Interviewer: The target is acetate kinase from Selaginella moellendorffii, with this sequence: MARSMLVINSSSSSIKYALYHLGRVASCIFQGSVEGIGTSKSSISHKSISTAQDLKIMGKCIRDHEAGLKKVMDLLQQPQNVCTVGHQVVHGNEKFSKPTHITQEVKKAIERAIPLAPLHNPANLEGIQIAEELFHCPHIAVFDTAFHSTIPQLSYMYRIP

The starting minibinder is: SEVRVELTQIVEAENGNIVRETIVFEETDDGWKLKKFRLKILAPASKAGKEVTVRSTVTILGHEQELRFRATADGNPSFENEEEFARNLGLIVN

Predicted starting complex, target first:
């Protein structure tokens, strides 16, 4: 059965994402972004690595992050194969600095860290909450500013035997 | 206010040429219209003829569509299924 990992970085007006196929090593299948959320000039950029296709949809209003993430689900083609969602979060606290399963305790820690990252942590938390409603699988917080630097760790944690 | 869809892909044409194609459709009051079509030959095939024919599958928001076009030696491409593609695009995006 195909298994994939969706990695999300939710900002105040954007969602950046990448989808990885989980085999012996993780390989990137899709990557893209939804930009300008909440404006009349939202855009979607989506790259399919395996087919060398780039898609841009421009000028369509994407009202909120839920609408944006639902569009991302349409772009994934087989969202049911997502067995794990990784969330990039700018700041945790001293308890949560390594990749961590998202629990209510973790969400409260992210919320309490908002004064440290007032431009980013509210959007990161919103992205987590929306994604949990749409993907009923394990969700992991990654406390790192580099979008791709943690992918080997996440792929190792969720690699099948 | 006008929604646009841009597609870029690298495909092998039926004559063996490797090409990059860029297609832009824009929503207008009269429906979706082709606004830009560009083809660049990246790697010519040693046995390639004068005409480039491409049939490929593109995926837009989870929906697959066939893309078909021809180009001649004079470099003026023609999009064989433009109207069908434009109608389906409007249904998918809206």
């Amino acid at each position: 059965m195909a298994r994939s990992m969706l990695v999300i970085n939710s900002s105040s007006s954007s969602i950046k994402y990448a989808l990885y196929h989980l085999g012996r090593v993780a390989s990137c299948i899709f990557q893209g972004s939804v930009e300008g959320i909440g404006t009349s000039k939202s855009s979607i950029s989506h790259k399919s690595i395996s087919t060398a296709q780039d898609l841009k949809i421009m000028g369509k209003c994407i009202r909120d992050h839920e609408a944006g993430l639902k569009k991302v689900m349409d772009l994934l083609q087989q969202p049911q194969n997502v067995c794990t969602v990784g969330h990039q979060v700018v700041h945790g606290n001293e308890k949560f600095s390594k990749p961590t399963h998202i629990t209510q305790e973790v969400k409260k820690a992210i919320e309490r860290a908002i004064p440290l990252a007032p431009l980013h942590n509210p959007a990161n938390l919103e992205g987590i909450q929306i994604a949990e409603e749409l993907f009923h699988c394990p969700h992991i917080a990654v406390f790192d500013t580099a979008f791709h630097s943690t992918i080997p760790q996440l792929s190792y944690m969720y690699r099948i035997p | 206010s006008e929604v646009r869809v841009e597609l870029t892909q690298i495909v092998e044409a039926e004559n063996g040429n490797i090409v990059r194609e860029t297609i832009v459709f824009e929503e207008t009051d009269d429906g979706w219209k082709l606004k830009k079509f560009r083809l660049k030959i990246l790697a010519p095939a040693s046995k390639a003829g004068k005409e480039v024919t491409v049939r490929s599958t593109v995926t837009i928001l989870g929906h697959e569509q066939e893309l078909r076009f021809r180009a001649t030696a004079d470099g003026n491409p023609s999009f064989e299924n433009e109207e069908e593609f434009a109608r389906n695009l409007g249904l998918i995006v809206n």

Designer: None of these binders has been made or assayed, so every structure and effect on binding is a prediction.

Interviewer: What does S1→F + E6→M do to the starting binder?

Designer: Predicted affinity is essentially unchanged. Position 1 only grazes the target, at G59 before and at K41 and M58 after. Position 6, in the binder's first strand, hydrogen-bonds to target K56 through its backbone, which methionine does as well as glutamate. The starting design remains the template, the best so far, on which the next variant is built.

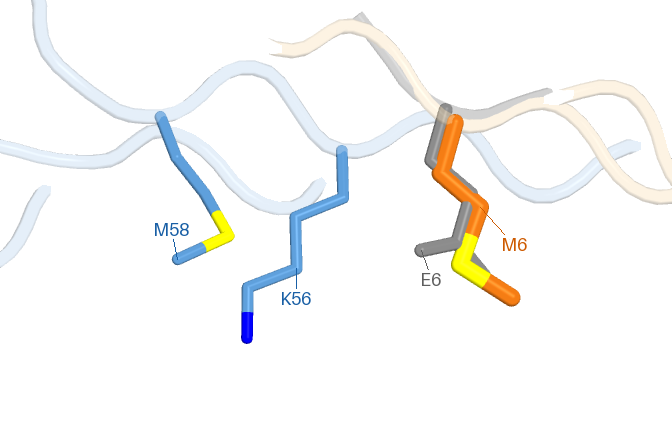
E6→M beside target K56 and M58, with the old side chain gray, the new one orange and target residues blue. In every panel, a dashed line is a polar contact in that particular model; the text goes by what most predictions agree on, which may be fewer bonds.

Interviewer: What about L61→I, in a binder loop?

Designer: It is predicted to bind more weakly, so leucine stays. Leucine nestles against target I57 and the helix residues D74 and L75, whereas isoleucine only brushes D74 and Q77. Neighboring binder G62 loses its backbone hydrogen bond to D74, and T59 and I60 lose packing, although binder V93 gains contacts with target I57 and K71. Isoleucine branches closer to the backbone, which probably fits this spot less well.

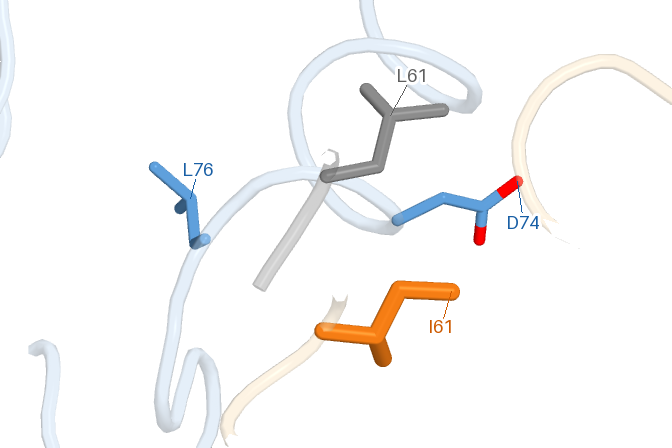
L61→I near target D74 and L76, with the old binder laid onto the new pose.

Interviewer: And V3→M, in the first strand?

Designer: Predicted affinity increases, and this becomes the template. Both side chains lie against target K60, and further along the strand binder I10 gains packing with target A52. Methionine's flexible length may suit the hydrocarbon stem of the lysine, though the contacts show little local difference.

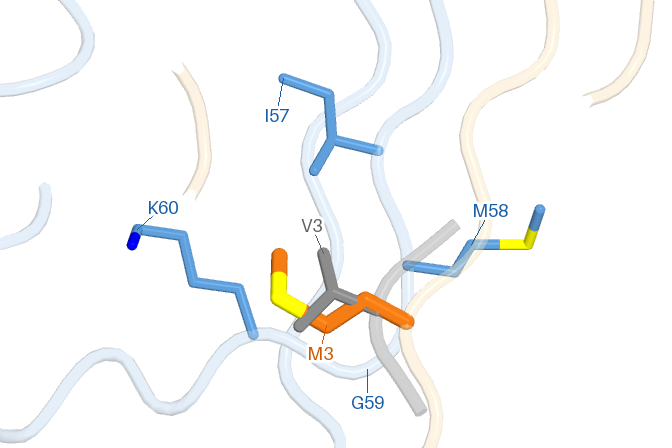
V3→M alongside target I57, M58, G59 and K60.

Interviewer: What happens with M3→F at that same position?

Designer: That is a poorer predicted binder, and methionine is kept. Phenylalanine still meets target K60, so the contacts don't explain the decline. A rigid ring may adapt to this surface less readily.

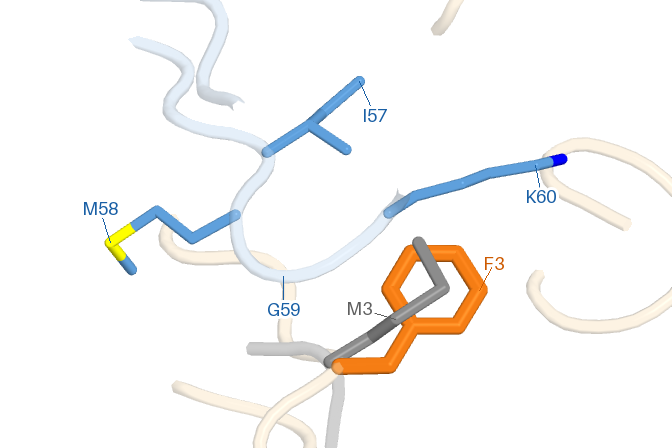
M3→F alongside target I57, M58, G59 and K60.

Interviewer: How does E21→A + V93→L fare?

Designer: It is predicted to bind more tightly, and both substitutions join M3 in the template. Position 21, in the second strand, has no lasting target contact either way. Position 93, in the binder's helix, keeps its backbone hydrogen bond to target K60, and the longer leucine also reaches target I57. Binder T59 gains a hydrogen bond to target Q77, and L61 gains contact with K71. Meanwhile binder Q9 loses its hydrogen bond to Q53, and I10 its packing with A52. Covering the hydrophobic I57 is a plausible benefit, but neither substitution is tried alone.

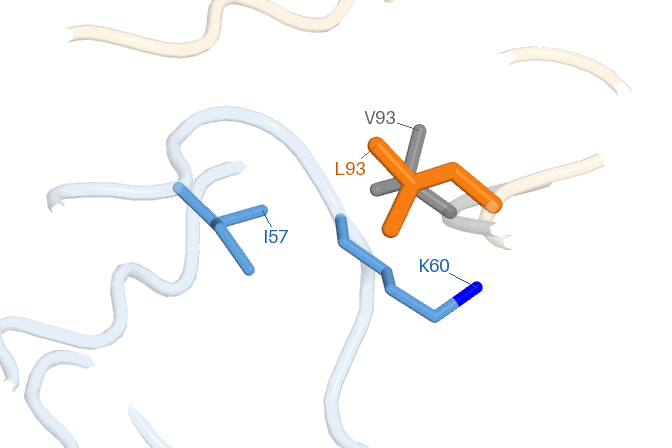
V93→L with target I57 and K60.

Interviewer: What comes of Q9→M + I60→R?

Designer: Predicted affinity decreases sharply, and the pair is dropped. Binder Q9 rests against target Q53, and I60, in the fourth strand, against target L55; their replacements make only glancing contact. Binder L7 also loses L55, while V58 and M3 lose target Q53 and G59. A charged arginine is probably an awkward neighbor for the nonpolar L55, though position 9 may share the blame.

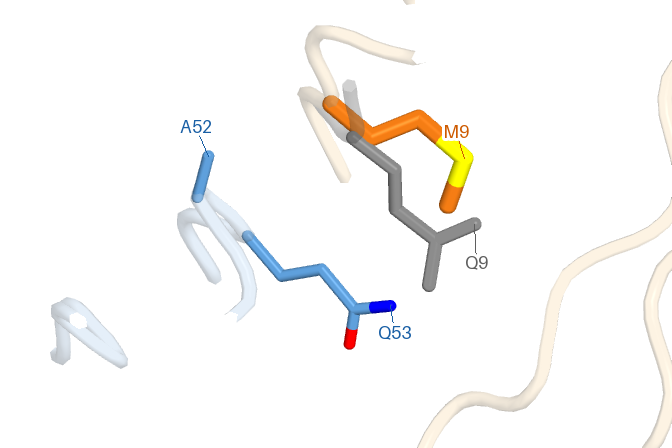
Q9→M near target A52 and Q53.

Interviewer: And R4→F + L61→K?

Designer: This variant is predicted to bind much more weakly and is set aside. Position 4 keeps its backbone hydrogen bond and packing with target M58. Lysine at 61 forms a salt bridge with target D74 but gives up leucine's contacts with I57, K71 and L75. Binder T59 also loses its hydrogen bond to Q77, and M3 and E6 lose some packing. An exposed charge pair seems a poor trade for hydrophobic burial, although R4→F could contribute.

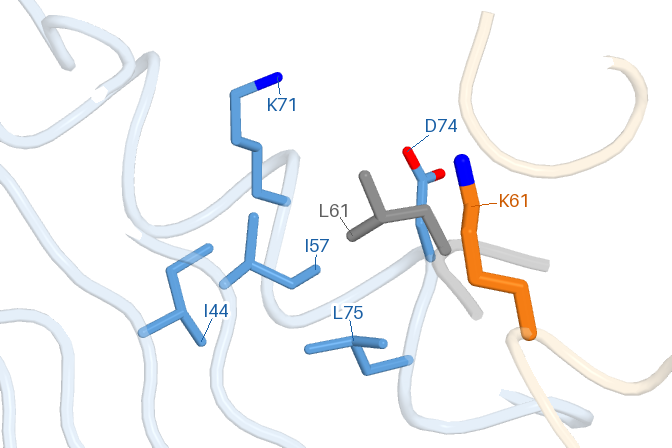
L61→K among target I44, I57, K71, D74 and L75.

Interviewer: What does L61→F do on its own?

Designer: Predicted affinity holds about level, so the template keeps leucine. The ring preserves the contacts with target I57, K71, D74 and L75 and extends to I44. This hollow between the target's sheet and helix apparently has room for a larger hydrophobic group without rewarding it.

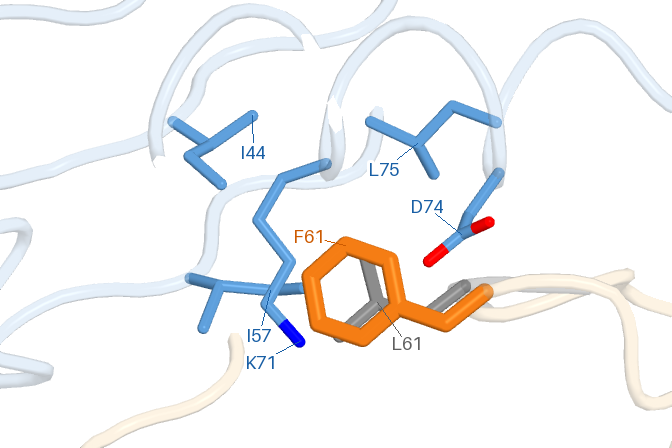
L61→F among target I44, I57, K71, D74 and L75.

Interviewer: How about R4→P + T59→I?

Designer: It is a far poorer predicted binder and is discarded. The complex has no reliable modelled arrangement, so its contacts can't be read. In the template, binder R4 pairs with the backbone of target M58, and T59 hydrogen-bonds to target Q77. Proline lacks the backbone NH used in strand pairing, and isoleucine lacks threonine's hydroxyl, so either could be responsible.

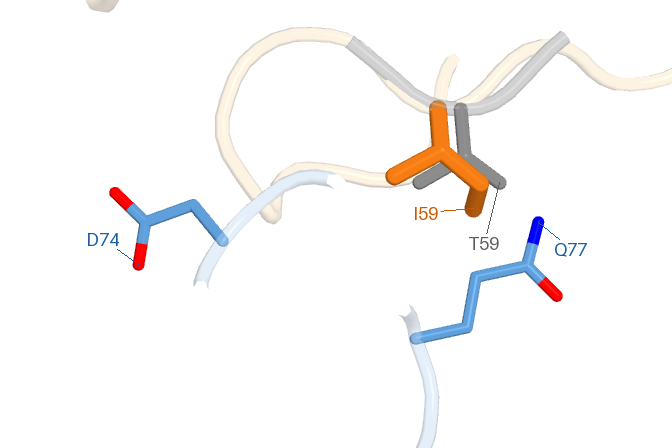
T59→I with target D74 and Q77.

Interviewer: What is the outcome of T59→R + L61→A?

Designer: Predicted affinity decreases, leaving the template as it is. Arginine still lies against target Q77, but its hydrogen bond goes to the backbone of D74 instead. Alanine merely skims D74, abandoning target I57, K71 and L75, and binder L93 loses I57 too. Emptying that hollow is a likely cost, though it can't be separated from the arginine's effect.

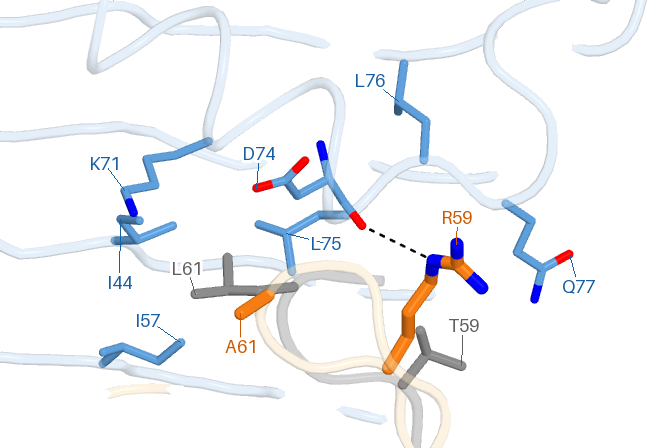
T59→R + L61→A with target I44, I57, K71, D74, L75, L76 and Q77.

Interviewer: What about the acidic pair M3→D + R4→E?

Designer: The pair is predicted to bind more weakly and isn't kept. Aspartate retains contact with target G59 and K60 and adds a salt bridge to K60, while glutamate preserves arginine's interactions with M58. However, binder E6 loses packing with M58, and L61 with K71. The salt bridge may not repay the cost of stripping water from the charges, but which substitution matters is unclear.

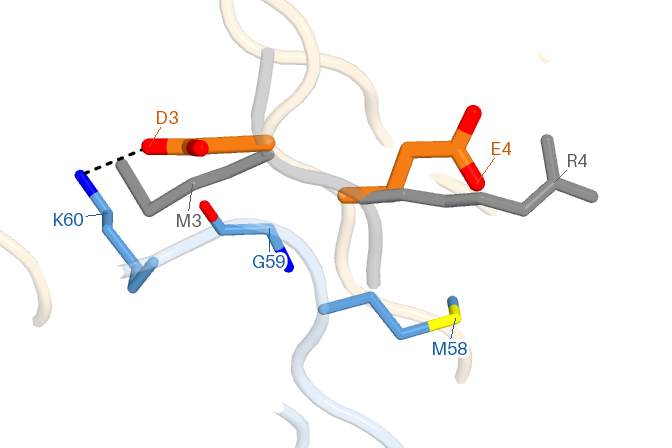
M3→D + R4→E beside target M58, G59 and K60.

Interviewer: And T8→Q?

Designer: There is no appreciable change in predicted affinity, and threonine stays. Either residue bonds to target D54 backbone to backbone, which probably explains why the side chain matters little.

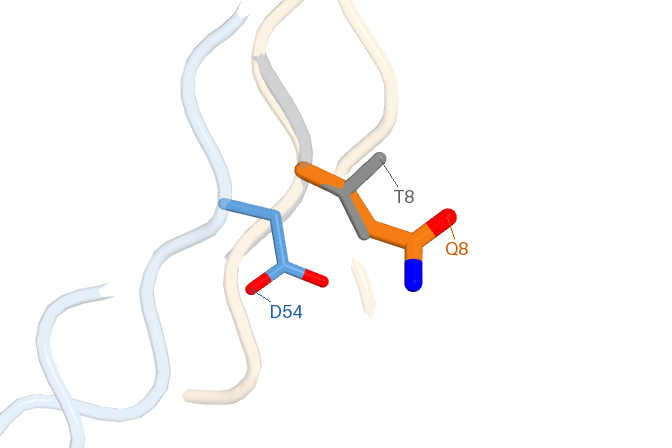
T8→Q opposite target D54.

Interviewer: What does S1→D do?

Designer: It is predicted to bind about as tightly as the template, which stands. Serine's faint contact with target G59 disappears, and aspartate finds no consistent partner. This end of the binder seems to contribute little.

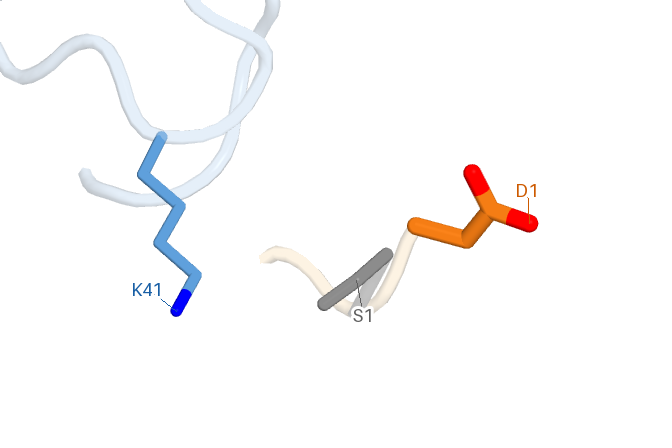
S1→D with target K41.

Interviewer: How does E6→D + V58→P turn out?

Designer: It is a poorer predicted binder, so neither substitution is carried forward. Aspartate keeps the backbone bond to target K56 and the contact with M58. Proline largely loses valine's packing against target Q53, and neighboring binder T57 loses its backbone hydrogen bond to Q53. That suggests proline distorts the fourth strand, though the shorter side chain at 6 may also count.

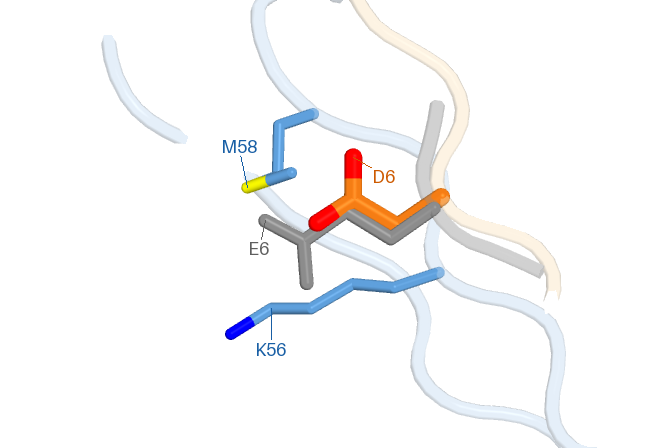
E6→D beside target K56 and M58.

Interviewer: What about the aromatic pair V5→F + T57→W?

Designer: Predicted affinity stays much the same, as does the template. Phenylalanine takes over valine's contact with target I57, and tryptophan keeps the backbone hydrogen bond to target Q53. Binder I60 loses its contact with target L55. Together the rings seem to be accommodated without net benefit.

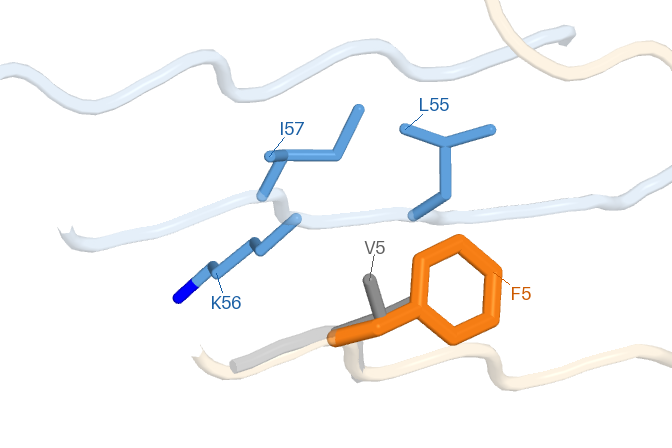
V5→F near target L55, K56 and I57.

Interviewer: And S1→E + L7→Q?

Designer: Predicted affinity decreases steeply, and the variant is rejected. Glutamate grazes target G59 just as serine does. Binder L7 sits against target L55, whereas glutamine only skims Q53, D54 and L55, and binder L61 loses K71 as well. Since position 1 tolerates the similar aspartate, the likelier cause is a polar amide replacing a hydrophobic partner for L55.

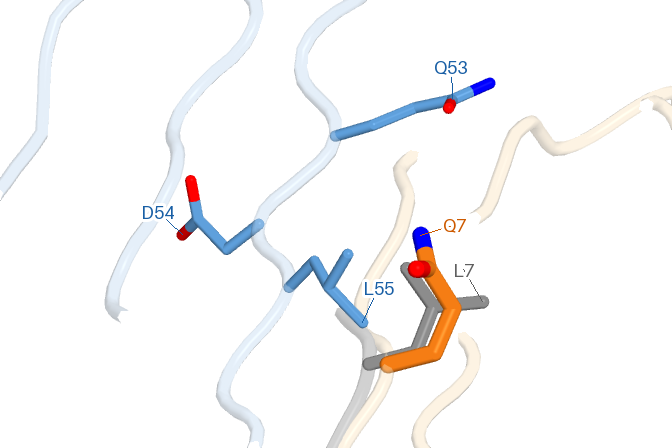
L7→Q near target Q53, D54 and L55.

Interviewer: Which design comes out best overall?

Designer: The template carrying V3→M + E21→A + V93→L. It is a far better predicted binder than the starting design, with a confidently modelled interface. Its sequence is: SEMRVELTQIVEAENGNIVRATIVFEETDDGWKLKKFRLKILAPASKAGKEVTVRSTVTILGHEQELRFRATADGNPSFENEEEFARNLGLILN

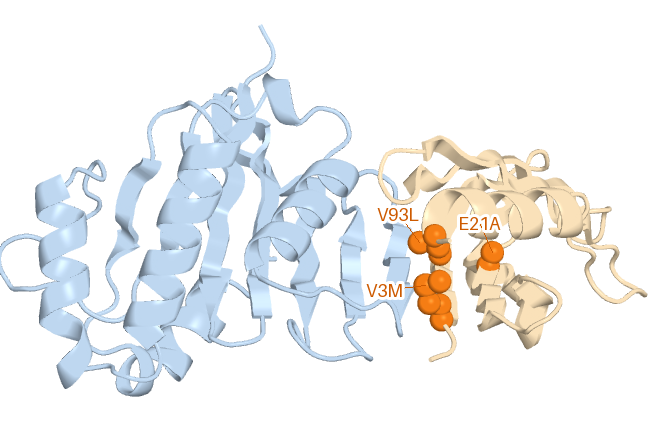
The final complex, with the target pale blue, the binder pale orange and side chains that differ from the start as orange spheres.

Interviewer: So what does this target want from a binder?

Designer: The predictions favor a strand that pairs with the target's own, with binder positions 4, 6, 8 and 10 bonding backbone to backbone with target M58, K56, D54 and A52. There is some side-chain freedom here, with methionine tolerated at 6 and glutamine at 8.

They also favor hydrophobic cover over target L55, I57 and L75: L7 and I60 against L55, V5 and L93 against I57, and leucine or phenylalanine at 61 between the target's sheet and helix. At the edges, methionine is the preferred residue of those tried at 3, beside target K60. Binder Q9, T57 and V58 meet target Q53, while T59 and the G62 backbone hydrogen-bond to target Q77 and D74.

The predictions argue against isoleucine at 61 and phenylalanine at 3. On the less certain evidence of paired substitutions, they also discourage proline in the contacting strands, polar or charged residues at 7, 60 and 61, a small residue at 61, and trading hydrophobic contact for a salt bridge.